The target is replication factor A protein 3 from Marasmiaceae, and the sequence shown may be one domain of it. It is the small subunit of the complex that binds single-stranded DNA in eukaryotes.

Target sequence: MDDKSPPVNSSMLPKFLGKKVRLTCKVINVNEQASRATVQASDGGDVVVQFYGDLEIKNTFIEVVGTVVDETTIKHEATINLGDELGM

The binder is a minibinder of 92 residues.

Starting binder sequence: SPPPPAKQRNRAIADGKLVVIDREYVRDDRARVVVTREGRETRATVRLLDGGRSLVVVAERPFSPAVIEAVEFAVRDYYGVSGAVVRFEFNQ

Here is the predicted structure of the unmutated complex.
């Protein structure tokens, strides 16, 4: 199934500036004051996820759908919880 | 006194469980935090030392290794000192 939001890792973000992507990642920290989360992508790089309102997280591993705003930052659009072990 | 604003909160997942780190107050070189996991609150103080190169967290009870990692990230993020060495001390 072709996807309108290609899957990426952290090193690919510069190539997708302004485009919608999907990032499978481990949640490291959610900073509610700054409305940002730090996640670790599959290639080990940290990515900042900017969000609006509350970011719902239930699991260690999530997929973030969002738009790339700079080389290390995605603007959040959706979260899919994947479980506490990869492949869940 | 009123609770901290909702946005003075960091969240993480440790061993599949939510960890909430609330800031009760912050000064330039110290803060007081409450770490909540599985409904249990643990109070801690945070001190920024060595010109921002180290942090000391003194907690009233021990943290598990996964909670330590979450708190380390949160306190570094709070002061913007990503390279700081974080040391933990536990009361009793």
């Amino acid at each position: 199934m072709d996807d309108k939001s290609p899957p990426v890792n952290s090193s690919m973000l510069p190539k997708f500036l302004g485009k919608k992507v999907r990032l499978t990642c481990k949640v490291i920290n959610v900073n509610e004051q700054a409305s940002r989360a730090t996640v670790q992508a599959s290639d080990g790089g940290d990515v900042v996820v900017q969000f609006y309102g509350d970011l719902e997280i239930k699991n260690t591993f999530i997929e973030v759908v969002g738009t790339v705003v700079d080389e290390t930052t995605i603007k959040h659009e959706a979260t899919i919880n994947l479980g506490d072990e990869l492949g869940m | 006194s009123p609770p901290p604003p909702a946005k003075q909160r960091n969240r993480a997942i440790a061993d599949g469980k939510l960890v909430v780190i609330d800031r009760e107050y912050v000064r330039d070189d110290r803060a007081r935090v409450v770490v909540t996991r599985e409904g249990r609150e643990t109070r801690a103080t945070v001190r920024l030392l060595d010109g921002g190169r180290s942090l000391v967290v003194v907690a009233e009870r021990p943290f598990s290794p996964a909670v330590i990692e979450a708190v380390e990230f949160a306190v570094r993020d709070y002061y913007g000192v990503s390279g700081a060495v974080v040391r933990f001390e536990f009361n009793q």

Structures and binding outcomes alike are calculated by a model here; nothing has been measured in a laboratory.

The site on the target has three parts. One is a run of strand, I28 to N31, that leads into the helical residues E32 and Q33, with R36 and T38 on strand close by. The second is a loop from L55 to T60. The third is D84, in another loop at the edge. The site therefore mixes greasy patches, polar asparagines and charges of both signs.

In the starting model, the binder's strand 1 lies along this surface. The backbones of K7, R9 and R11 pair with those of Q33, E32 and V30. N10 hydrogen-bonds to N29, the side chain of R11 reaches E32 and the backbone of L55, and I13 sits against I57 and T60. From helix 1, F73 covers I28, N29 and T38, while D77 meets N31 and R36. On strand 2, R23 hydrogen-bonds to Q33.

Each mutant below is built from the template, the best design so far, and replaces it only if it is predicted to bind better. Try answering each question before reading on.

What happens if the binder's loop glycine gains a side chain, in the edit G16N?

Prediction: binding is sharply reduced, and the template stays. G16 only grazes the target's D84, so lost contacts explain little. With asparagine, the model finds no placement it trusts. Glycine allows backbone shapes that other residues resist, so the loop itself may be what suffers.

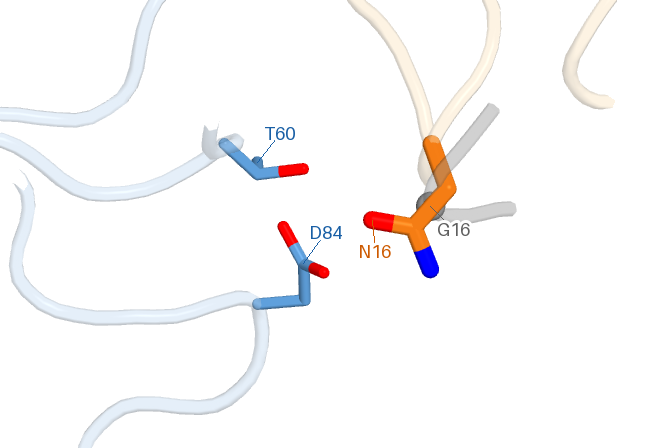
The edit G16N on the binder, with target residues T60 and D84; the old side chain is gray, the new one orange and the target blue. Each close-up shows one of several predicted models, with close polar atoms joined by dashes; the discussion ignores those that don't recur across predictions.

Can a greasy residue stand in for the asparagine in the middle of strand 1, in the edit N10V?

Prediction: the modelled interface deteriorates badly, and the template stays. N10 hydrogen-bonds to the target's N29 and rests against it. Valine's side chain cannot hydrogen-bond, which probably suits this polar stretch poorly, and the mutant has no dependable pose.

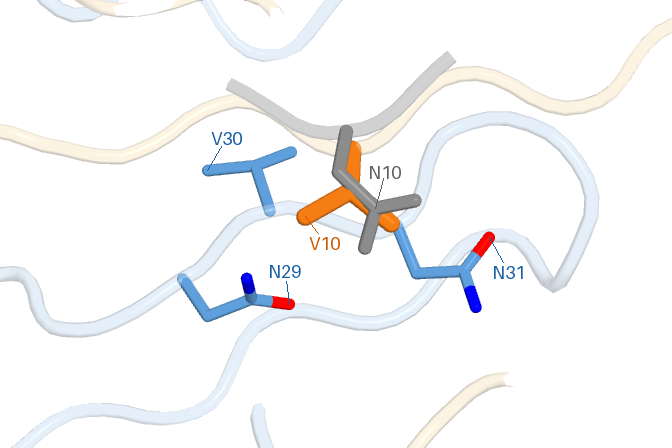
The edit N10V on the binder, beside target residues N29, V30 and N31.

How does the binder respond to two conservative edits together, I13V on strand 1 and F73Y on helix 1?

Prediction: binding is much reduced, and the template is kept. I13 sits against the target's I57 and T60, and F73 against I28, N29 and T38. The model cannot place the mutant with confidence. Valine is smaller than isoleucine and tyrosine adds a polar group, so either change could disturb a greasy contact, but the pair cannot be separated here.

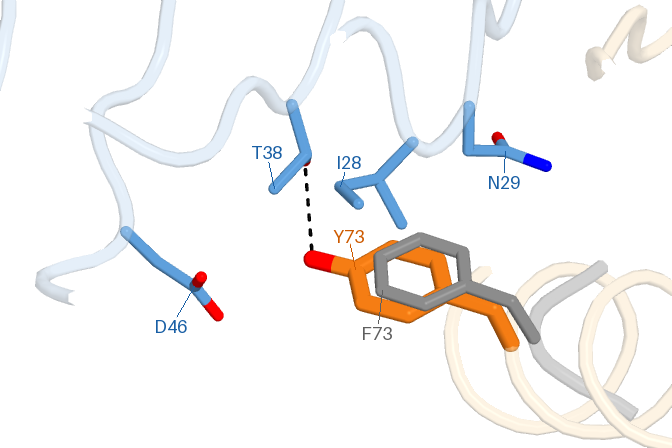
The edit F73Y on the binder, beside target residues I28, N29, T38 and D46.

What if strand 1 takes a long charged residue while the loop glycine becomes acidic, in the edits N10R and G16D?

Prediction: the modelled interface is far poorer, so the template carries on. N10 gives up its place beside the target's N29, and G16 its slight brush with D84; no reliable pose replaces them. Arginine is polar but much larger than asparagine, and aspartate brings a negative charge near D84. Either may hurt, and this mutant does not say which.

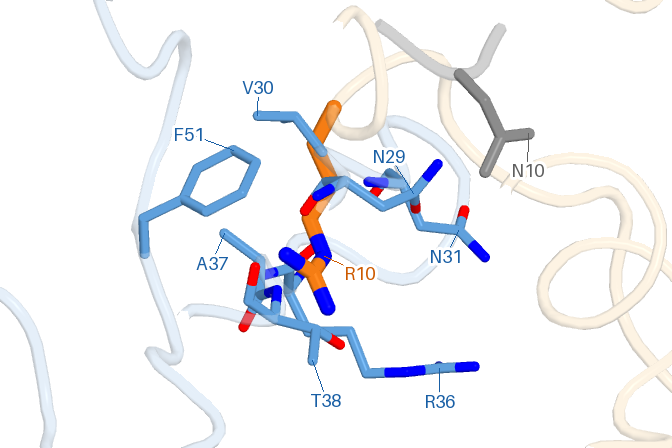
The edit N10R laid onto the template's pose, with target residues N29, V30, N31, R36, A37, T38 and F51.

Is a greasy side chain enough on helix 1, or does the ring matter, in the edit F73L?

Prediction: binding drops severely, and the template remains. F73 covers the target's I28, N29 and T38. Leucine is also greasy, but it is smaller and has no aromatic ring, so it probably fills this patch less well. The model gives it no trustworthy pose.

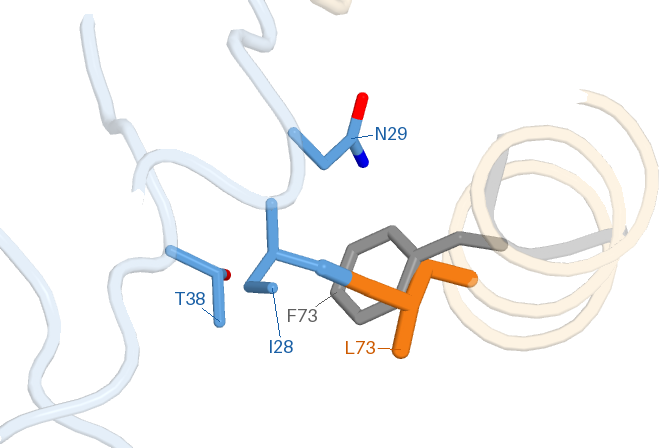
The edit F73L on the binder, beside target residues I28, N29 and T38.

What does the helix lose or gain when an acid becomes a greasy residue, in the edit D77V?

Prediction: a large deterioration, with the template unchanged. D77 hydrogen-bonds to the target's N31 and forms a salt bridge with R36. Valine has neither charge nor polarity to offer them, a likely reason that no firm pose emerges.

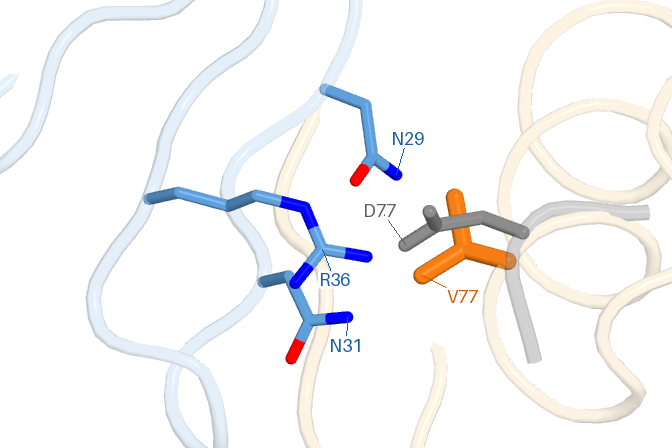
The edit D77V laid onto the template's pose, with target residues N29, N31 and R36.

Can strand 1 gain by carrying bulkier side chains, in the edits Q8Y and A12L?

Prediction: predicted binding is greatly reduced, and the template stands. Q8 and A12 make only glancing contact with the target's Q33 and I28. Both edits add bulk, which may crowd a strand lying close to the target. The model settles on no pose, and the two effects cannot be told apart.

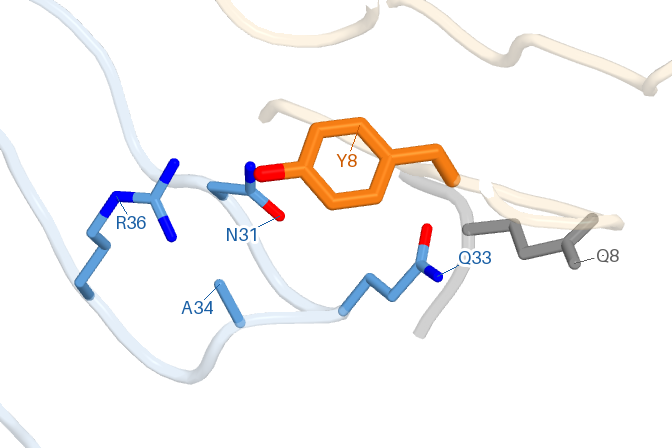
The edit Q8Y laid onto the template's pose, with target residues N31, Q33, A34 and R36.

Does the arginine in the middle of strand 1 need its charge, or will a greasy side chain do, in the edit R11I?

Prediction: the modelled interface deteriorates heavily, and the template is kept. The side chain of R11 forms a salt bridge with the target's E32 and hydrogen-bonds to the backbone of L55, while its backbone pairs with V30. Isoleucine cannot replace the charge, which probably leaves E32 unanswered. No confident placement is found.

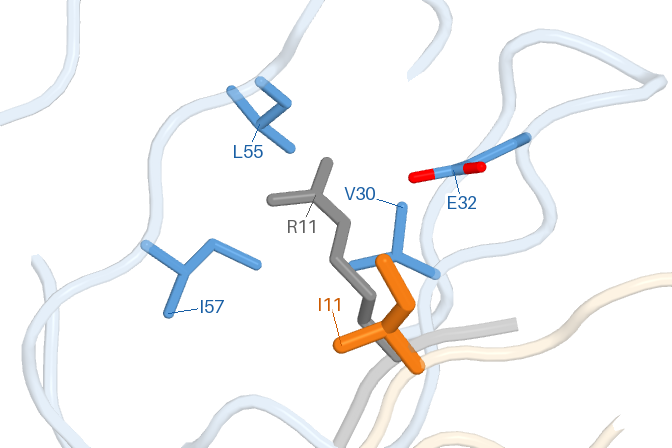
The edit R11I on the binder, beside target residues V30, E32, L55 and I57.

What if that same arginine is simply trimmed back, in the edit R11A?

Prediction: binding again falls a long way, and the template holds. The same contacts with V30, E32 and L55 are at stake. Alanine is small and uncharged, so it too has nothing to pair with E32, and the pose is again unreliable.

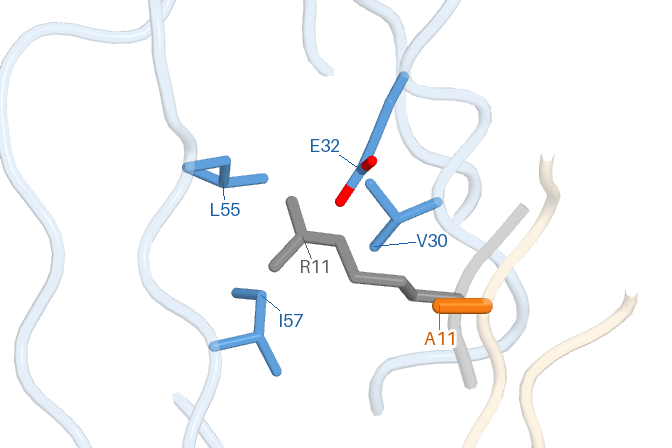
The edit R11A on the binder, beside target residues V30, E32, L55 and I57.

What does an acid do in place of a large aromatic residue next to D77 on helix 1, in the edit Y78D?

Prediction: binding is greatly improved, and this mutant becomes the new template. Position 78 has no steady contact with the target before or after. The gains lie on strand 1: the backbone of R9 now also hydrogen-bonds to Q33, and N10 reaches V30 and N31. D77 loses its hydrogen bond to N31 but keeps R36. The contacts do not show how the edit brings this about.

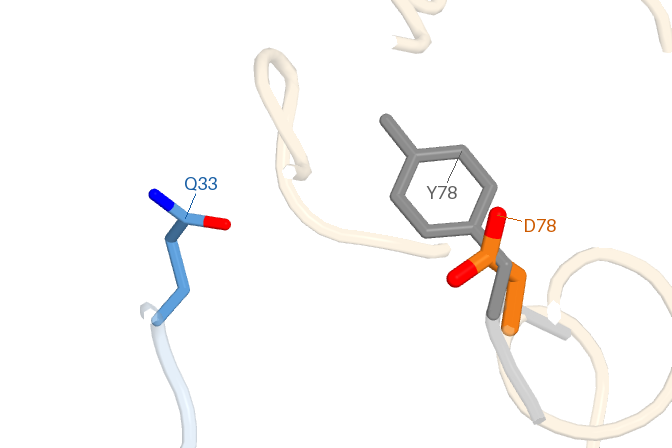
The edit Y78D on the binder, beside target residue Q33.

With D78 in place, what follows from two polar edits, I13N on strand 1 and D77T on helix 1?

Prediction: the modelled interface is much worse, and the template stays. In this template I13 sits against the target's I57, K58, N59 and T60, and D77 pairs with R36. Asparagine is less greasy than isoleucine, and threonine lacks aspartate's charge. Either loss could matter; the pose is too uncertain to tell.

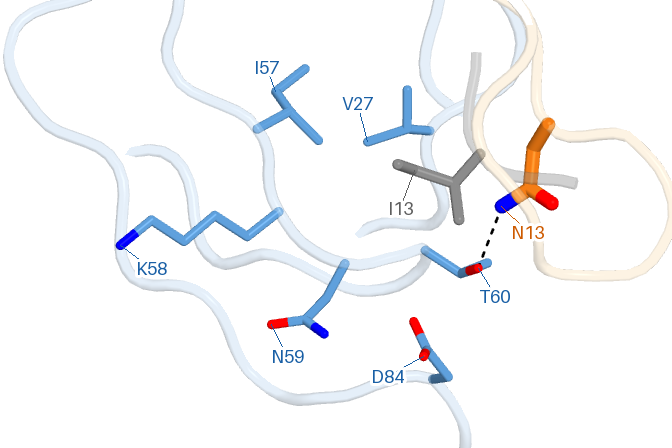
The edit I13N on the binder, beside target residues V27, I57, K58, N59, T60 and D84.

Could an aromatic residue do the acid's job on helix 1, in the edit D77Y?

Prediction: binding is strongly reduced, and the template remains. This time the new contacts are visible: Y77 lies against the target's N31 and A34. The salt bridge with R36 is gone, and I13 lets go of K58 and N59. Tyrosine carries no negative charge for R36, so the added contact surface probably does not make up for the lost pairing.

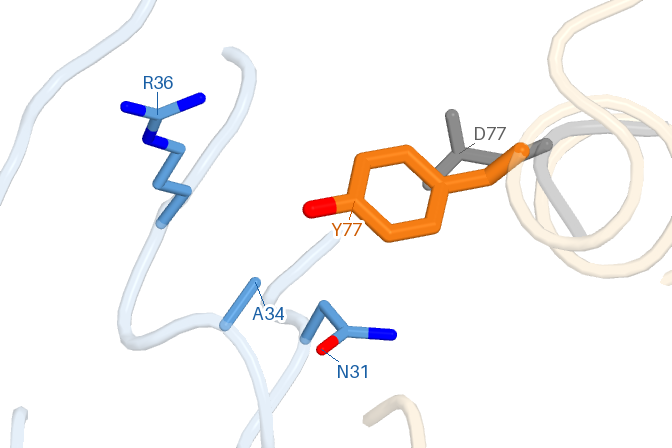
The edit D77Y on the binder, beside target residues N31, A34 and R36.

What changes when a strand 2 arginine is cut down to a small polar residue, in the edit R27S?

Prediction: predicted binding is essentially unchanged, and the template is retained. Neither R27 nor S27 has a steady contact with the target, which fits the flat result.

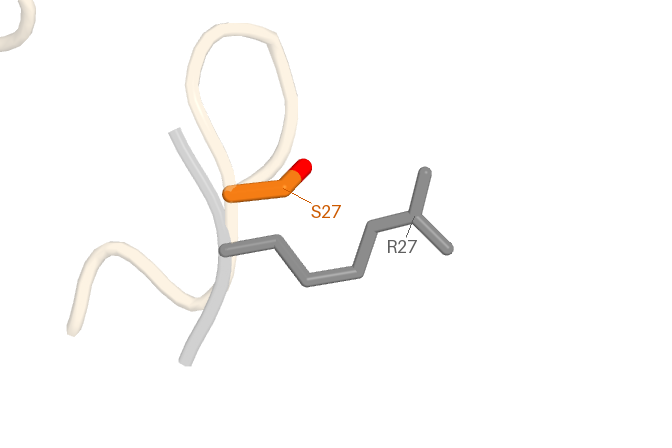
The edit R27S on the binder, with no target residue close enough to be drawn.

What if two neighbors on strand 1 both become bulky and uncharged, in the edits N10L and R11Y?

Prediction: a severe deterioration, and the template stays. N10 now hydrogen-bonds to both N29 and N31 of the target, and R11 holds E32 and the backbone of L55. Leucine cannot hydrogen-bond through its side chain, and tyrosine has no positive charge for E32. The model offers no sound pose, and the shares of the two edits stay mixed.

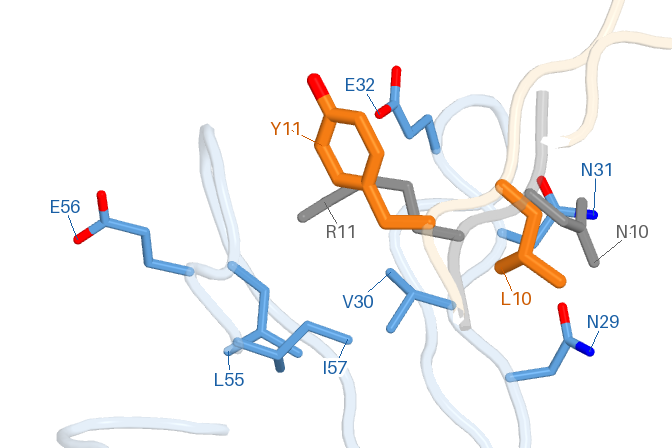
The edits N10L and R11Y laid onto the template's pose, with target residues N29, V30, N31, E32, L55, E56 and I57.

Can strand 1 accept a proline where it meets the target's loop, in the edit I13P?

Prediction: binding is far weaker in the model, so the template is kept. I13 covers I57, K58, N59 and T60. Proline is rigid and fits poorly in most strands, so it may disturb the backbone as well as the greasy contact. No pose is convincing.

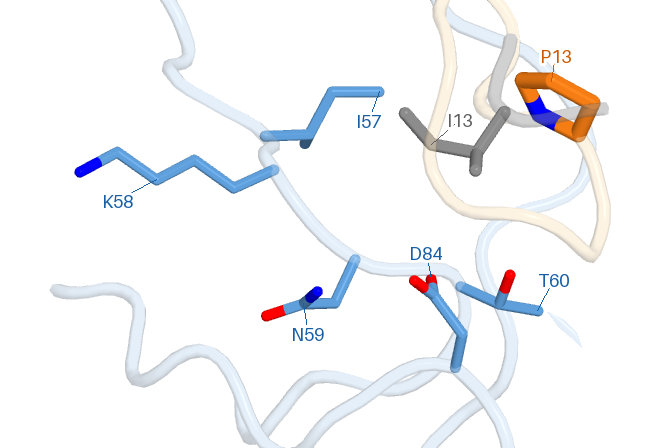
The edit I13P laid onto the template's pose, with target residues I57, K58, N59, T60 and D84.

Will a long, uncharged side chain serve near the start of strand 1, in the edit R9M?

Prediction: the modelled interface worsens greatly, and the template holds. The backbone of R9 bonds to E32 and Q33, and the residue rests against E32. Methionine also has a backbone, so those bonds alone do not explain the drop. Losing a positive charge beside the acidic E32 is a plausible cause, but the pose is too unsure to confirm it.

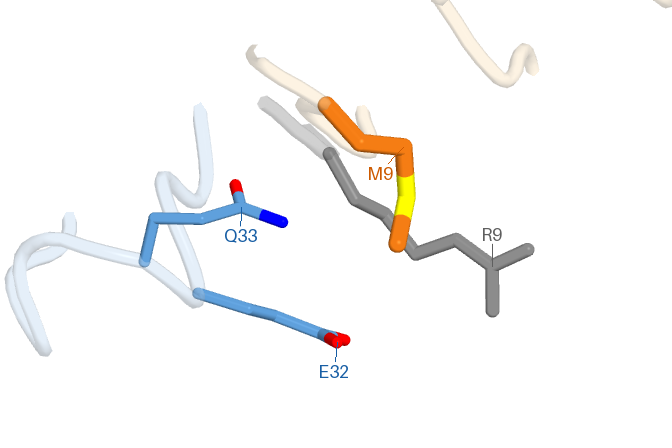
The edit R9M on the binder, beside target residues E32 and Q33.

What if two arginines lose their positive charge, in the edits R23I on strand 2 and R47E on strand 4?

Prediction: binding is plainly improved, and this mutant, with both edits, becomes the template. R23 by now only skims the target's N31, and R47 has no steady contact; the new residues have none either. D78 gains a hydrogen bond to N31, while N10 leaves V30 and I13 leaves K58 and N59. The contacts do not explain the gain, nor show which edit matters.

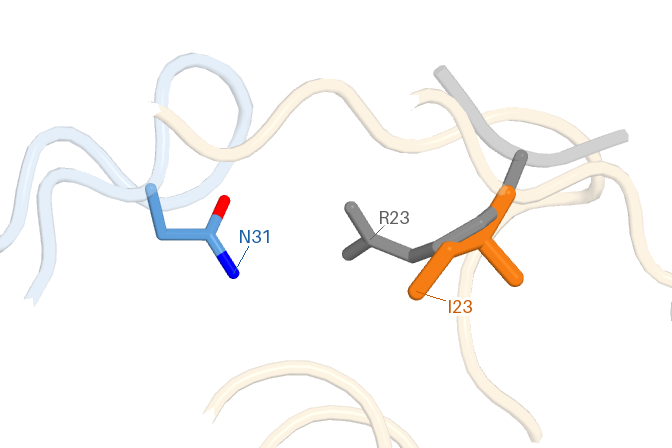
The edit R23I on the binder, beside target residue N31.

How does the interface take a small polar residue on strand 1 and an added hydroxyl on helix 1, in the edits R11S and F73Y?

Prediction: binding is heavily reduced, and the template stays. Y73 keeps F73's contacts with I28, N29 and T38 and adds a hydrogen bond to T38. S11 keeps only the backbone pairing with V30, losing E32 and L55. Serine is too short and has no charge to replace arginine, so position 11 is the likelier source of the loss, in line with R11A and R11I.

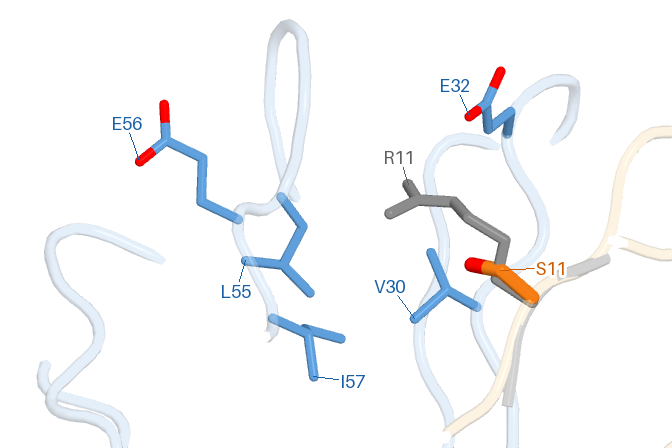
The edit R11S on the binder, beside target residues V30, E32, L55, E56 and I57.

Does the charge of a strand 3 arginine matter, in the edit R37Q?

Prediction: binding stays about the same, and the template is not replaced. Neither R37 nor Q37 has a steady contact with the target. I13 regains N59, a small shift with no clear effect.

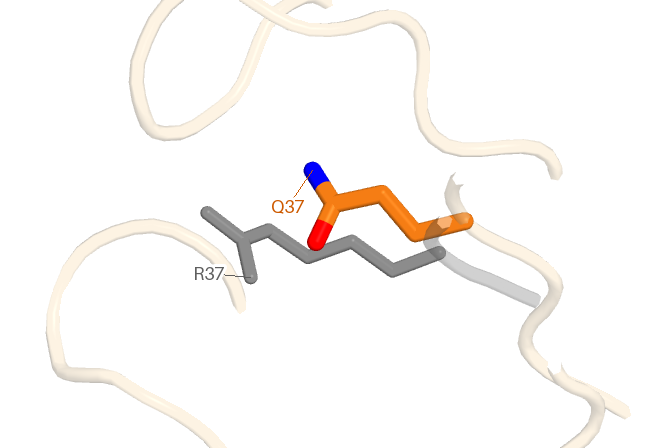
The edit R37Q on the binder, with no target residue close enough to be drawn.

The best design overall is therefore the template that carries Y78D, R23I and R47E. Its binding is predicted to be far better than that of the starting design, and its modelled interface is confident.

Final binder sequence: SPPPPAKQRNRAIADGKLVVIDIEYVRDDRARVVVTREGRETRATVELLDGGRSLVVVAERPFSPAVIEAVEFAVRDDYGVSGAVVRFEFNQ

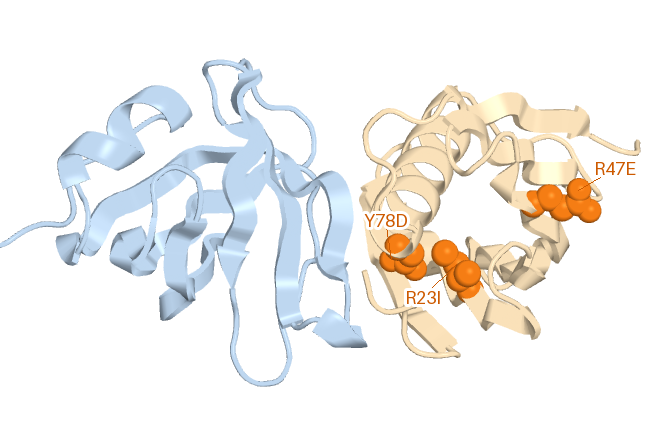
The whole final complex, with the target in pale blue, the binder in pale orange and the side chains that differ from the start as orange spheres.

What does this target want from a binder? The predictions favor a strand laid along V30 and E32, with its side chains matched to what they face. Position 11 wants arginine, whose charge answers E32 and whose length reaches the backbone of L55; alanine and isoleucine each fail alone, and serine and tyrosine fail in pairs. Position 9 also favors arginine over methionine, though the reason is less certain. Position 10 wants the small, polar asparagine beside N29: valine fails alone, and arginine and leucine fail in company. Position 13 favors isoleucine against I57 and T60. Proline fails there alone, while valine and asparagine were tried only alongside other edits, so the case against them is weaker.

On the helix, position 73 favors phenylalanine over I28, N29 and T38. Leucine fails alone; tyrosine keeps the contacts in one model but has never been tested by itself. Position 77 wants an acid for R36, since valine and tyrosine both fail alone. Aspartate at 78 is strongly favored over tyrosine, and in the final model it hydrogen-bonds to N31.

Things to avoid are uncharged residues facing E32 or R36, and probably any side chain at the loop glycine, G16. Extra bulk at positions 8 and 12 is doubtful, though tested only as a pair. Away from the interface, R27 and R37 tolerate change with little predicted effect, yet Y78D and the pair R23I and R47E show that edits with little or no direct contact can still shift the prediction, for reasons the contacts leave open.